# Designing a nanobody against an FHA domain-containing protein from Gemmataceae

Target sequence: MRARLVSADGGPAIDLTKDMTLFGRDEDCDVRLEHKSVSKLHCVIVKTDGLLLLRDLGSTNGTRVNGQRVRRAALLPNDALAVANLKFVVKFGAELEKEDAEAGAKAKNDALAAQLRRNALPDVYPEPKTPKG

Starting nanobody, numbered sequentially along the chain: EVQLVESGGGLVQPGGSLRLSCTASGMLSGPYWIGWYRQAPGNQRELAATISNNRILIYADSVKGRFTISRDKNTVYLQMNSLKPEDTAVYYCHLNLFPSPDSTPEYWGQGTQVTVSS

The predicted pose of the binder on its target:
């Protein structure tokens, strides 16, 4: 399954080529975000069974889906994802698979992701202060 | 329209270092990725390292901790340390522009050979 994050903030798209993609400032991250609002190990996105599963890793400034700070979430196509202050639109499923003419997979993924989203338990973190250097 | 001028390849012993550079002609504005892909004989071209206009960096797992990508204006550098024989490949400068949601043109350099051999 192809998946990408389309930047909403004047950056380029990010292709999620691995089954597990670690985001953060640390040099060992798969996607290294050199922004001080981003934690060293900020969040991870897992591609599994046609779904995108997001987990925040205890980040200082939080990970948000459609404006809501979350600890865990299933991502749907066109969801707004914020990694700290870096904003993206999630793309996967039928829109990226038009070259492969696969429309049916989107309907199944949307139904399952909606079910998983109802089970998401956002942890309400205190509004974080700027991380110390 | 956009041209990429590469330099810095060559022959080096294992454990050695090389620095690649690539300069994009013209002014880069808007969103982009600029960096290197590499292709060893008989293999598919694969990403080595790339950097965006807004300081997002992606490294292949095989080069993390050994390669460092950096950018100064229109020039991108790849510092390759602790080189191994498996790093032997043709390294291609790659530029991917994002001028609109429907257009993501890519540009490639001619490639520079890197050979790591004892």
């Amino acid at each position: 399954m192809r998946a990408r994050l389309v930047s909403a903030d004047g950056g380029p798209a990010i292709d999620l080529t691995k089954d597990m993609t670690l985001f953060g400032r640390d040099e060992d991250c798969d996607v290294r975000l050199e922004h001080k609002s981003v934690s060293k190990l900020h969040c991870v996105i897992v591609k599994t069974d046609g779904l995108l599963l997001l987990r925040d890793l205890g980040s200082t400034n939080g990970t948000r889906v459609n404006g809501q700070r979350v600890r865990r979430a299933a991502l749907l196509p066109n969801d707004a994802l914020a990694v700290a202050n870096l904003k993206f639109v999630v793309k996967f499923g039928a829109e990226l698979e038009k070259e492969d003419a696969e429309a049916g997979a989107k309907a199944k993924n949307d139904a399952l992701a909606a079910q998983l989203r109802r089970n998401a338990l956002p942890d309400v973190y205190p509004e974080p202060k700027t991380p110390k250097g | 329209e956009v041209q990429l001028v590469e330099s810095g390849g060559g022959l080096v012993q294992p454990g050695g270092s090389l620095r690649l550079s690539c300069t994009a002609s013209g002014m880069l504005s808007g969103p982009y990725w600029i960096g290197w892909y590499r292709q060893a004989p008989g293999n598919q071209r694969e990403l080595a390292a790339t950097i965006s206009n807004n300081r997002i960096l992606i490294y292949a797992d095989s080069v993390k901790g050994r390669f460092t990508i950096s950018r100064d204006k229109n020039t991108v550098y790849l510092q390759m340390n602790s080189l191994k024989p498996e790093d032997t490949a043709v390294y291609y400068c790659h530029l991917n522009l994002f001028p609109s949601p429907d257009s993501t043109p890519e540009y490639w350099g001619q490639g520079t050979q890197v050979t790591v051999s004892s």

All structures and outcomes here are computed, and none is measured.

## CDR2 and neighbouring loops at the target surface

What follows from valine in place of Ile56 in the binder's CDR2, with leucine in place of Phe98 in CDR3? Predicted binding is much weaker than for the starting design, which remains the incumbent, the best design so far. Ile56 nestles against target Ile14 and Leu33, while Phe98 covers target Pro12 and Ala13. The variant has no reliable placement on the target. Smaller side chains may leave these nonpolar patches underfilled, though either substitution could be responsible.

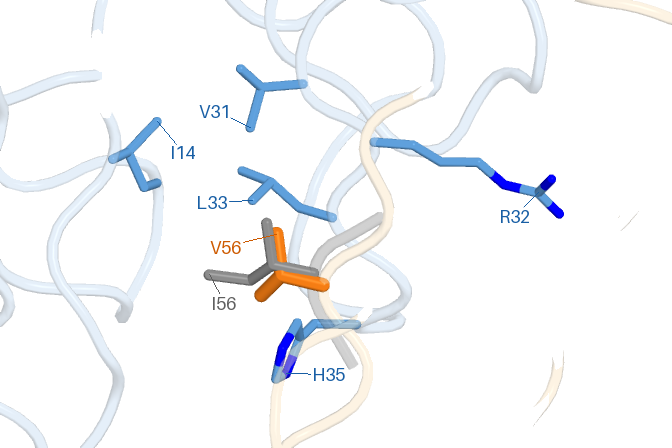
Valine in place of binder Ile56, overlaid on the earlier pose near target Ile14 and Leu33, with the old side chain gray, the new one orange and target residues blue. The close-ups each come from a single predicted structure, whose polar contacts are dashed; the text counts only contacts that most of the models share.

How does the binder fare with lysine in place of Trp33 in CDR1 and tyrosine in place of Arg55 in CDR2? It ranks far worse. Trp33 lies against target Pro12 and Ile14 and hydrogen-bonds to the backbone of Ala13. Arg55 bonds to the backbone of target Glu34 through both its own backbone and its side chain. No trustworthy pose emerges, plausibly because a flexible, charged lysine is a poor stand-in for a broad ring.

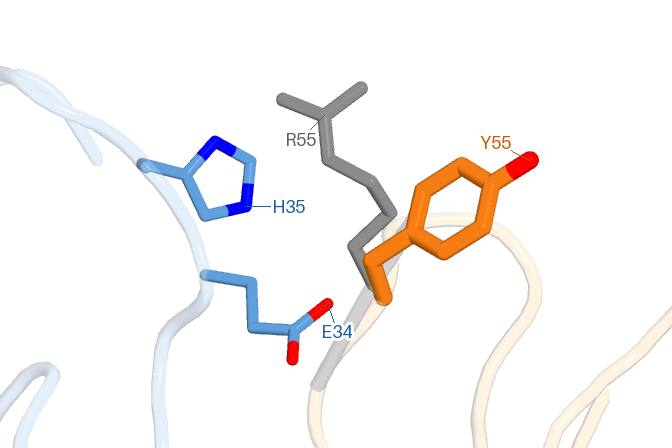
Tyrosine in place of binder Arg55, overlaid on the earlier pose beside target Glu34 and His35.

What about glutamate in place of Pro31 in the binder's CDR1, with lysine in place of Arg55? The pair is predicted to diminish binding sharply. Pro31 rests on target Gly10, Gly11 and Pro12, a stretch with no charged side chain to partner glutamate. Lysine keeps arginine's charge but has fewer ways to donate hydrogen bonds. Either difference might explain why the variant cannot be placed with confidence.

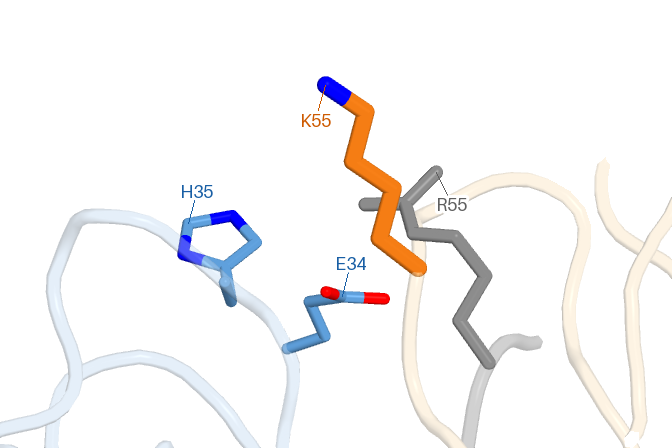
Lysine in place of binder Arg55, with target Glu34 and His35.

Can the binder take threonine in place of Arg55 and alanine in place of Ile56? This step is predicted to destabilize the complex greatly, and its arrangement becomes uncertain. Threonine lacks arginine's reach, and alanine offers target Ile14 and Leu33 only a methyl group. Both trimmed versions of position 56 fare badly, suggesting a need for bulk, although neither is tested alone.

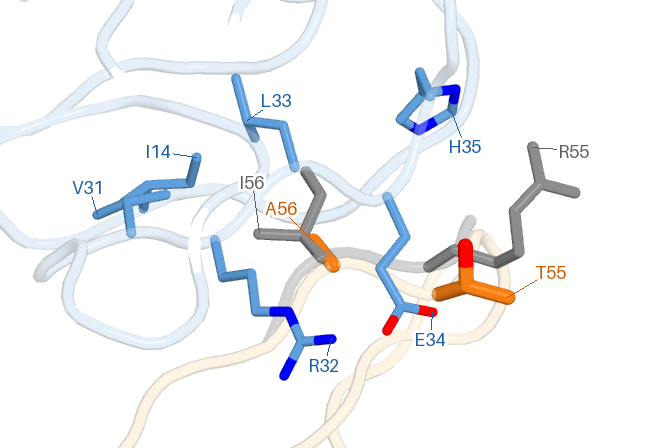
Threonine and alanine in place of binder Arg55 and Ile56, overlaid on the earlier pose near target Ile14, Leu33 and Glu34.

## Around the target's Gly10 to Ala13 loop

What happens with serine in place of Asn53 and tyrosine in place of Asn54, both in the binder's CDR2? Predicted binding is far weaker. Asn53 hydrogen-bonds to the backbone of target Gly10, and the backbone of Asn54 bonds to target His35. The variant finds no dependable pose. Serine may be too short for the Gly10 bond, or tyrosine may disfavor a loop shape that asparagine allows.

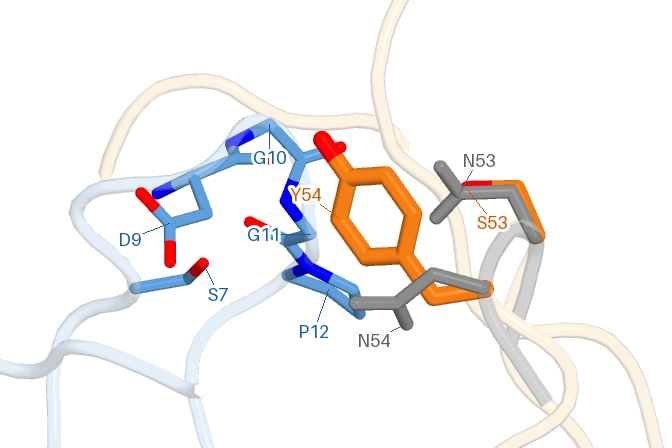
Serine and tyrosine in place of binder Asn53 and Asn54, overlaid on the earlier pose near target Asp9, Gly10 and Pro12.

Where does the binder rank with glutamine in place of Asn53 and serine in place of Phe98? It ranks far worse, and its position on the target is unresolved. Glutamine keeps the amide but carries it farther out, perhaps spoiling the bond to target Gly10. Serine also removes the ring that covers target Pro12, so this step cannot separate the effects of length and lost nonpolar surface.

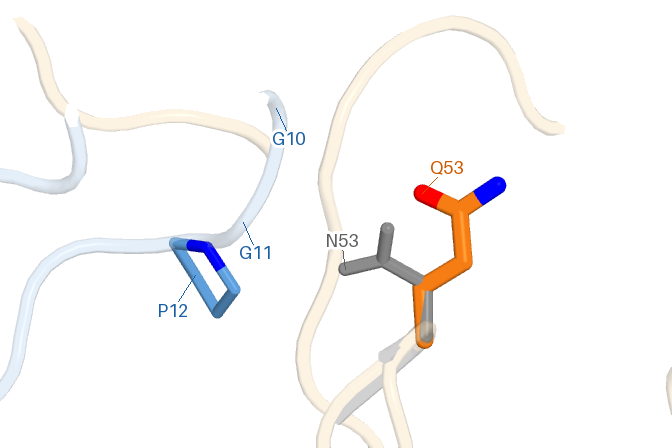
Glutamine in place of binder Asn53, overlaid on the earlier pose beside target Gly10, Gly11 and Pro12.

What is the effect of arginine in place of Tyr32 in the binder's CDR1, with tyrosine in place of Phe98? Together they are predicted to diminish binding heavily. Tyr32 only grazes target Pro12, and tyrosine at 98 keeps an aromatic ring, so the old contacts do little to explain the loss of a credible pose. Arginine might disturb the shape of CDR1, but that is conjecture.

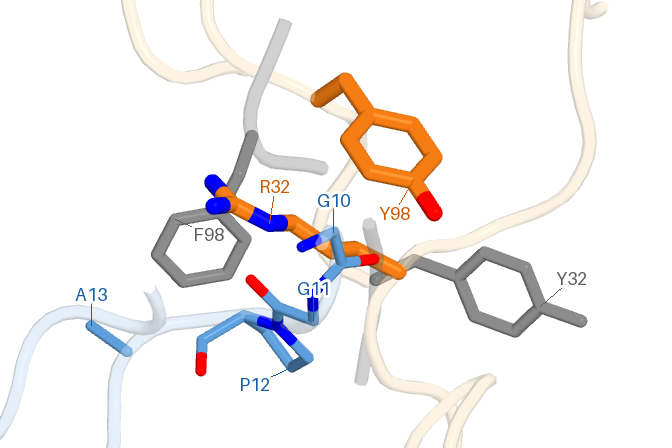
Arginine and tyrosine in place of binder Tyr32 and Phe98, overlaid on the earlier pose near target Pro12 and Ala13.

How does the binder's CDR2 respond to leucine in place of Ser52 and glutamate in place of Arg55? The complex is predicted to be strongly destabilized, with no convincing pose. Ser52 sits against target Pro12, where leucine may not fit. Glutamate gives up arginine's hydrogen-bond donors and could bring a negative charge near the equally negative target Glu34.

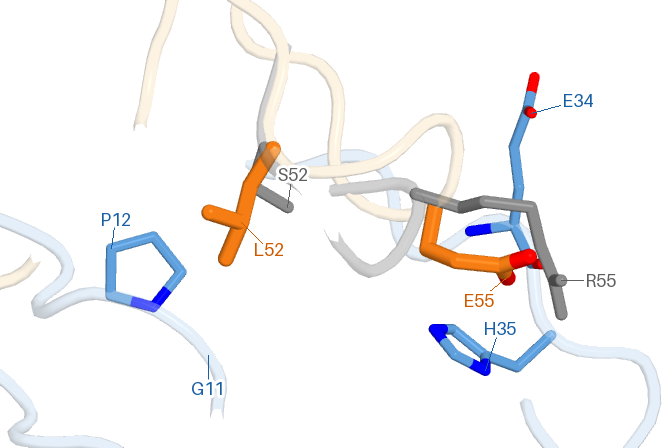
Leucine and glutamate in place of binder Ser52 and Arg55, overlaid on the earlier pose near target Pro12 and Glu34.

## The target's Val31 to Glu34 stretch and nearby contacts

What comes of tyrosine in place of Arg55 when the binder also has tyrosine in place of Ile58, farther along CDR2? Predicted binding is again much weaker. Ile58 leans on target Val31, and a larger ring with a polar tip may suit that spot poorly. Yet tyrosine at 55 also appears in an earlier unfavorable pair, so the uncertain docking cannot be pinned on position 58.

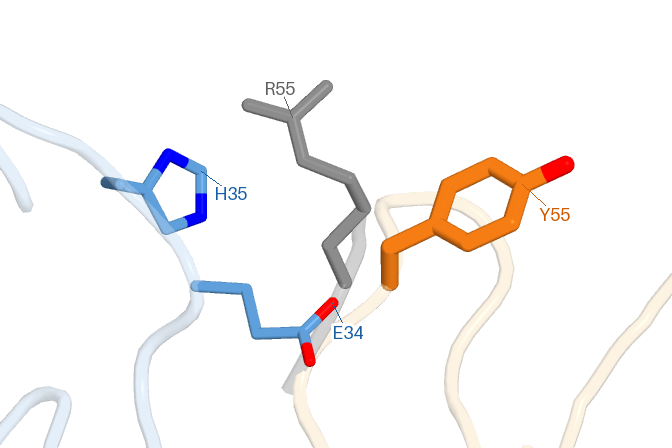
Tyrosine in place of binder Arg55, overlaid on the earlier pose next to target Glu34 and His35.

What if the binder carries phenylalanine in place of Tyr32 and alanine in place of Ser52? It ranks far worse than the incumbent and has no reliable pose. Each substitution merely removes a hydroxyl from a residue near target Pro12. Neither hydroxyl has an identified bond to the target, so the contacts leave this result unexplained. They may help hold the binder's own loops in shape.

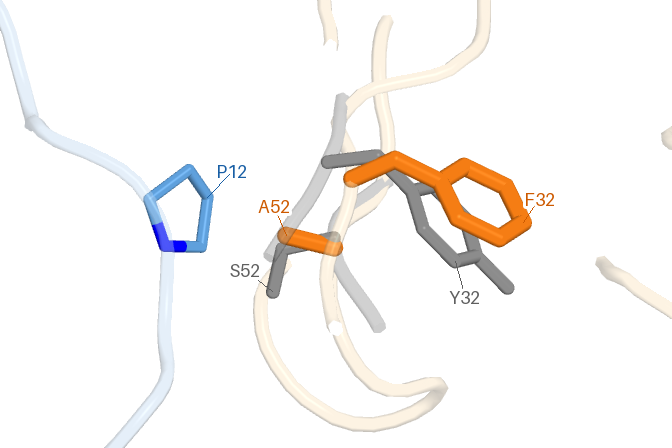
Phenylalanine and alanine in place of binder Tyr32 and Ser52, overlaid on the earlier pose beside target Pro12.

How do methionine in place of Arg55 and asparagine in place of Leu57 affect the binder? They are predicted to diminish binding greatly, leaving the pose in doubt. Leu57, in CDR2, makes a backbone-to-backbone hydrogen bond with target Arg32 and lies against Glu34. Asparagine is more polar and less inclined to an extended strand, so it may loosen this pairing. Methionine, meanwhile, lacks arginine's charge and side-chain donors.

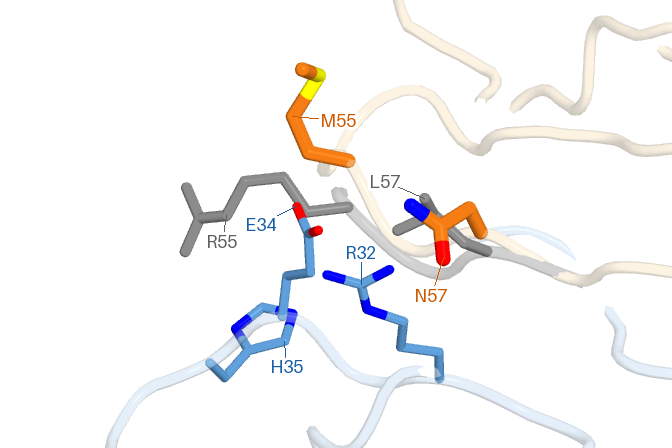
Methionine and asparagine in place of binder Arg55 and Leu57, overlaid on the earlier pose near target Arg32, Glu34 and His35.

What results from isoleucine in place of Leu28 in the binder's CDR1 and phenylalanine in place of Tyr59 in CDR2? Predicted binding is stronger, and this design becomes the incumbent, carrying both substitutions forward. Position 28 has no lasting target contact before or after. Tyr59 brushes target Asp30 and Arg32, whereas Phe59 brushes only Arg32, and binder Leu57 now also settles against Arg32. Losing the hydroxyl may allow a snugger fit there, but an indirect effect of Ile28 is also possible.

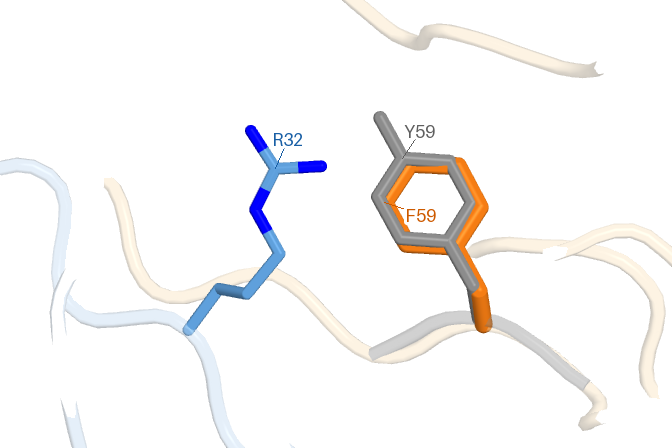
Phenylalanine in place of binder Tyr59 beside target Arg32, with the old binder overlaid on the new pose.

## CDR2 and CDR3 beside target Gly10 to Ile14

How does the new incumbent take serine in place of Ile56 and isoleucine in place of Glu106, in CDR3? The variant ranks far worse and cannot be docked with confidence. Binder Glu106 has no steady contact with the target. Serine is therefore the likelier cause: like valine and alanine, it offers target Ile14 and Leu33 less nonpolar surface than isoleucine does.

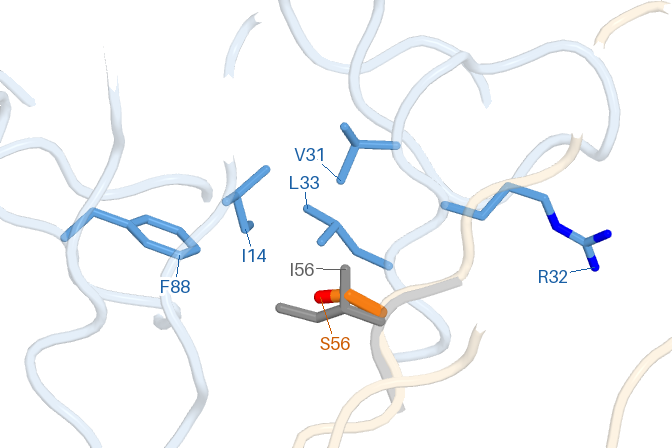
Serine in place of binder Ile56, overlaid on the earlier pose near target Ile14, Leu33 and Phe88.

What do phenylalanine in place of Asn53 and methionine in place of Phe59 do for the binder? They are predicted to destabilize the complex severely, and no clear pose remains. A phenylalanine side chain cannot hydrogen-bond to target Gly10, while methionine removes the ring beside target Arg32. With the serine and glutamine variants, this suggests that position 53 needs asparagine's particular length and polarity.

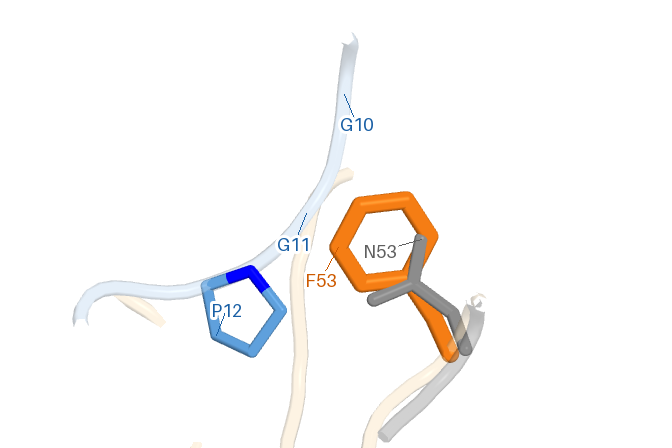
Phenylalanine in place of binder Asn53, overlaid on the earlier pose beside target Gly10, Gly11 and Pro12.

What happens in the binder's CDR3 with tyrosine in place of Phe98 and phenylalanine in place of Asp102? This step is predicted to boost binding, and both substitutions pass into the incumbent. Tyr98 stays against target Pro12 but gives up the contact with Ala13, and position 102 makes no persistent target contact in either form. The contacts do not explain the gain. Tyrosine is evidently tolerated at 98 in this background, which casts suspicion on Arg32 in the binder that paired them earlier.

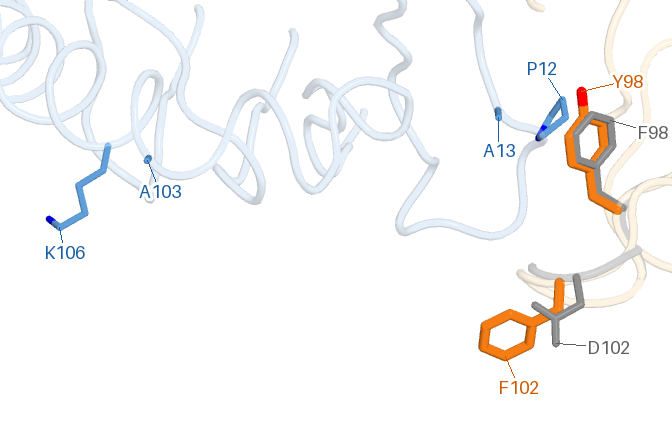
Tyrosine and phenylalanine in place of binder Phe98 and Asp102, with target Pro12, Ala13, Ala103 and Lys106.

## What this target wants from a binder

The best design overall carries Ile28, Phe59, Tyr98 and Phe102. It ranks far better than the start, and its interface is predicted with confidence.

Final sequence: EVQLVESGGGLVQPGGSLRLSCTASGMISGPYWIGWYRQAPGNQRELAATISNNRILIFADSVKGRFTISRDKNTVYLQMNSLKPEDTAVYYCHLNLYPSPFSTPEYWGQGTQVTVSS

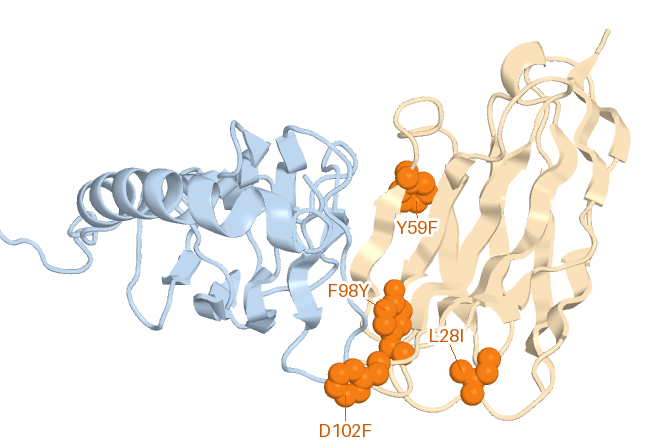
The whole final complex, with the target pale blue, the binder pale orange and the side chains that differ from the start as orange spheres.

Because every step pairs substitutions, preferences at single positions are inferences. The predictions favor a CDR2 that runs alongside the target, with binder positions 54, 55 and 57 using their backbones to bond to target His35, Glu34 and Arg32. They favor keeping arginine at 55, although its side-chain bond is absent from the final model. Nonpolar binder residues complete this edge: Ile56 against target Ile14 and Leu33, Ile58 against Val31, and Leu57 and Phe59 against Arg32.

Around target Pro12, the predictions favor the binder's rings at Pro31, Trp33 and position 98, with a small serine at 52. Binder Trp33 and Asn53 add hydrogen bonds to the backbone of target Ala13 and Gly10. In the framework, binder Asp61 and Lys64 form salt bridges with target Lys18 and Asp30 respectively, though each also lies near a like charge and neither is varied.

The predictions argue against shrinking binder Ile56, replacing Asn53 or Arg55, putting charge at 31 to 33, or giving up the aromatic ring at 98. Even removing the hydroxyls of binder Tyr32 and Ser52 together is disfavored. Both predicted gains come from keeping the central contacts and pairing a conservative aromatic swap with a change outside the steady interface.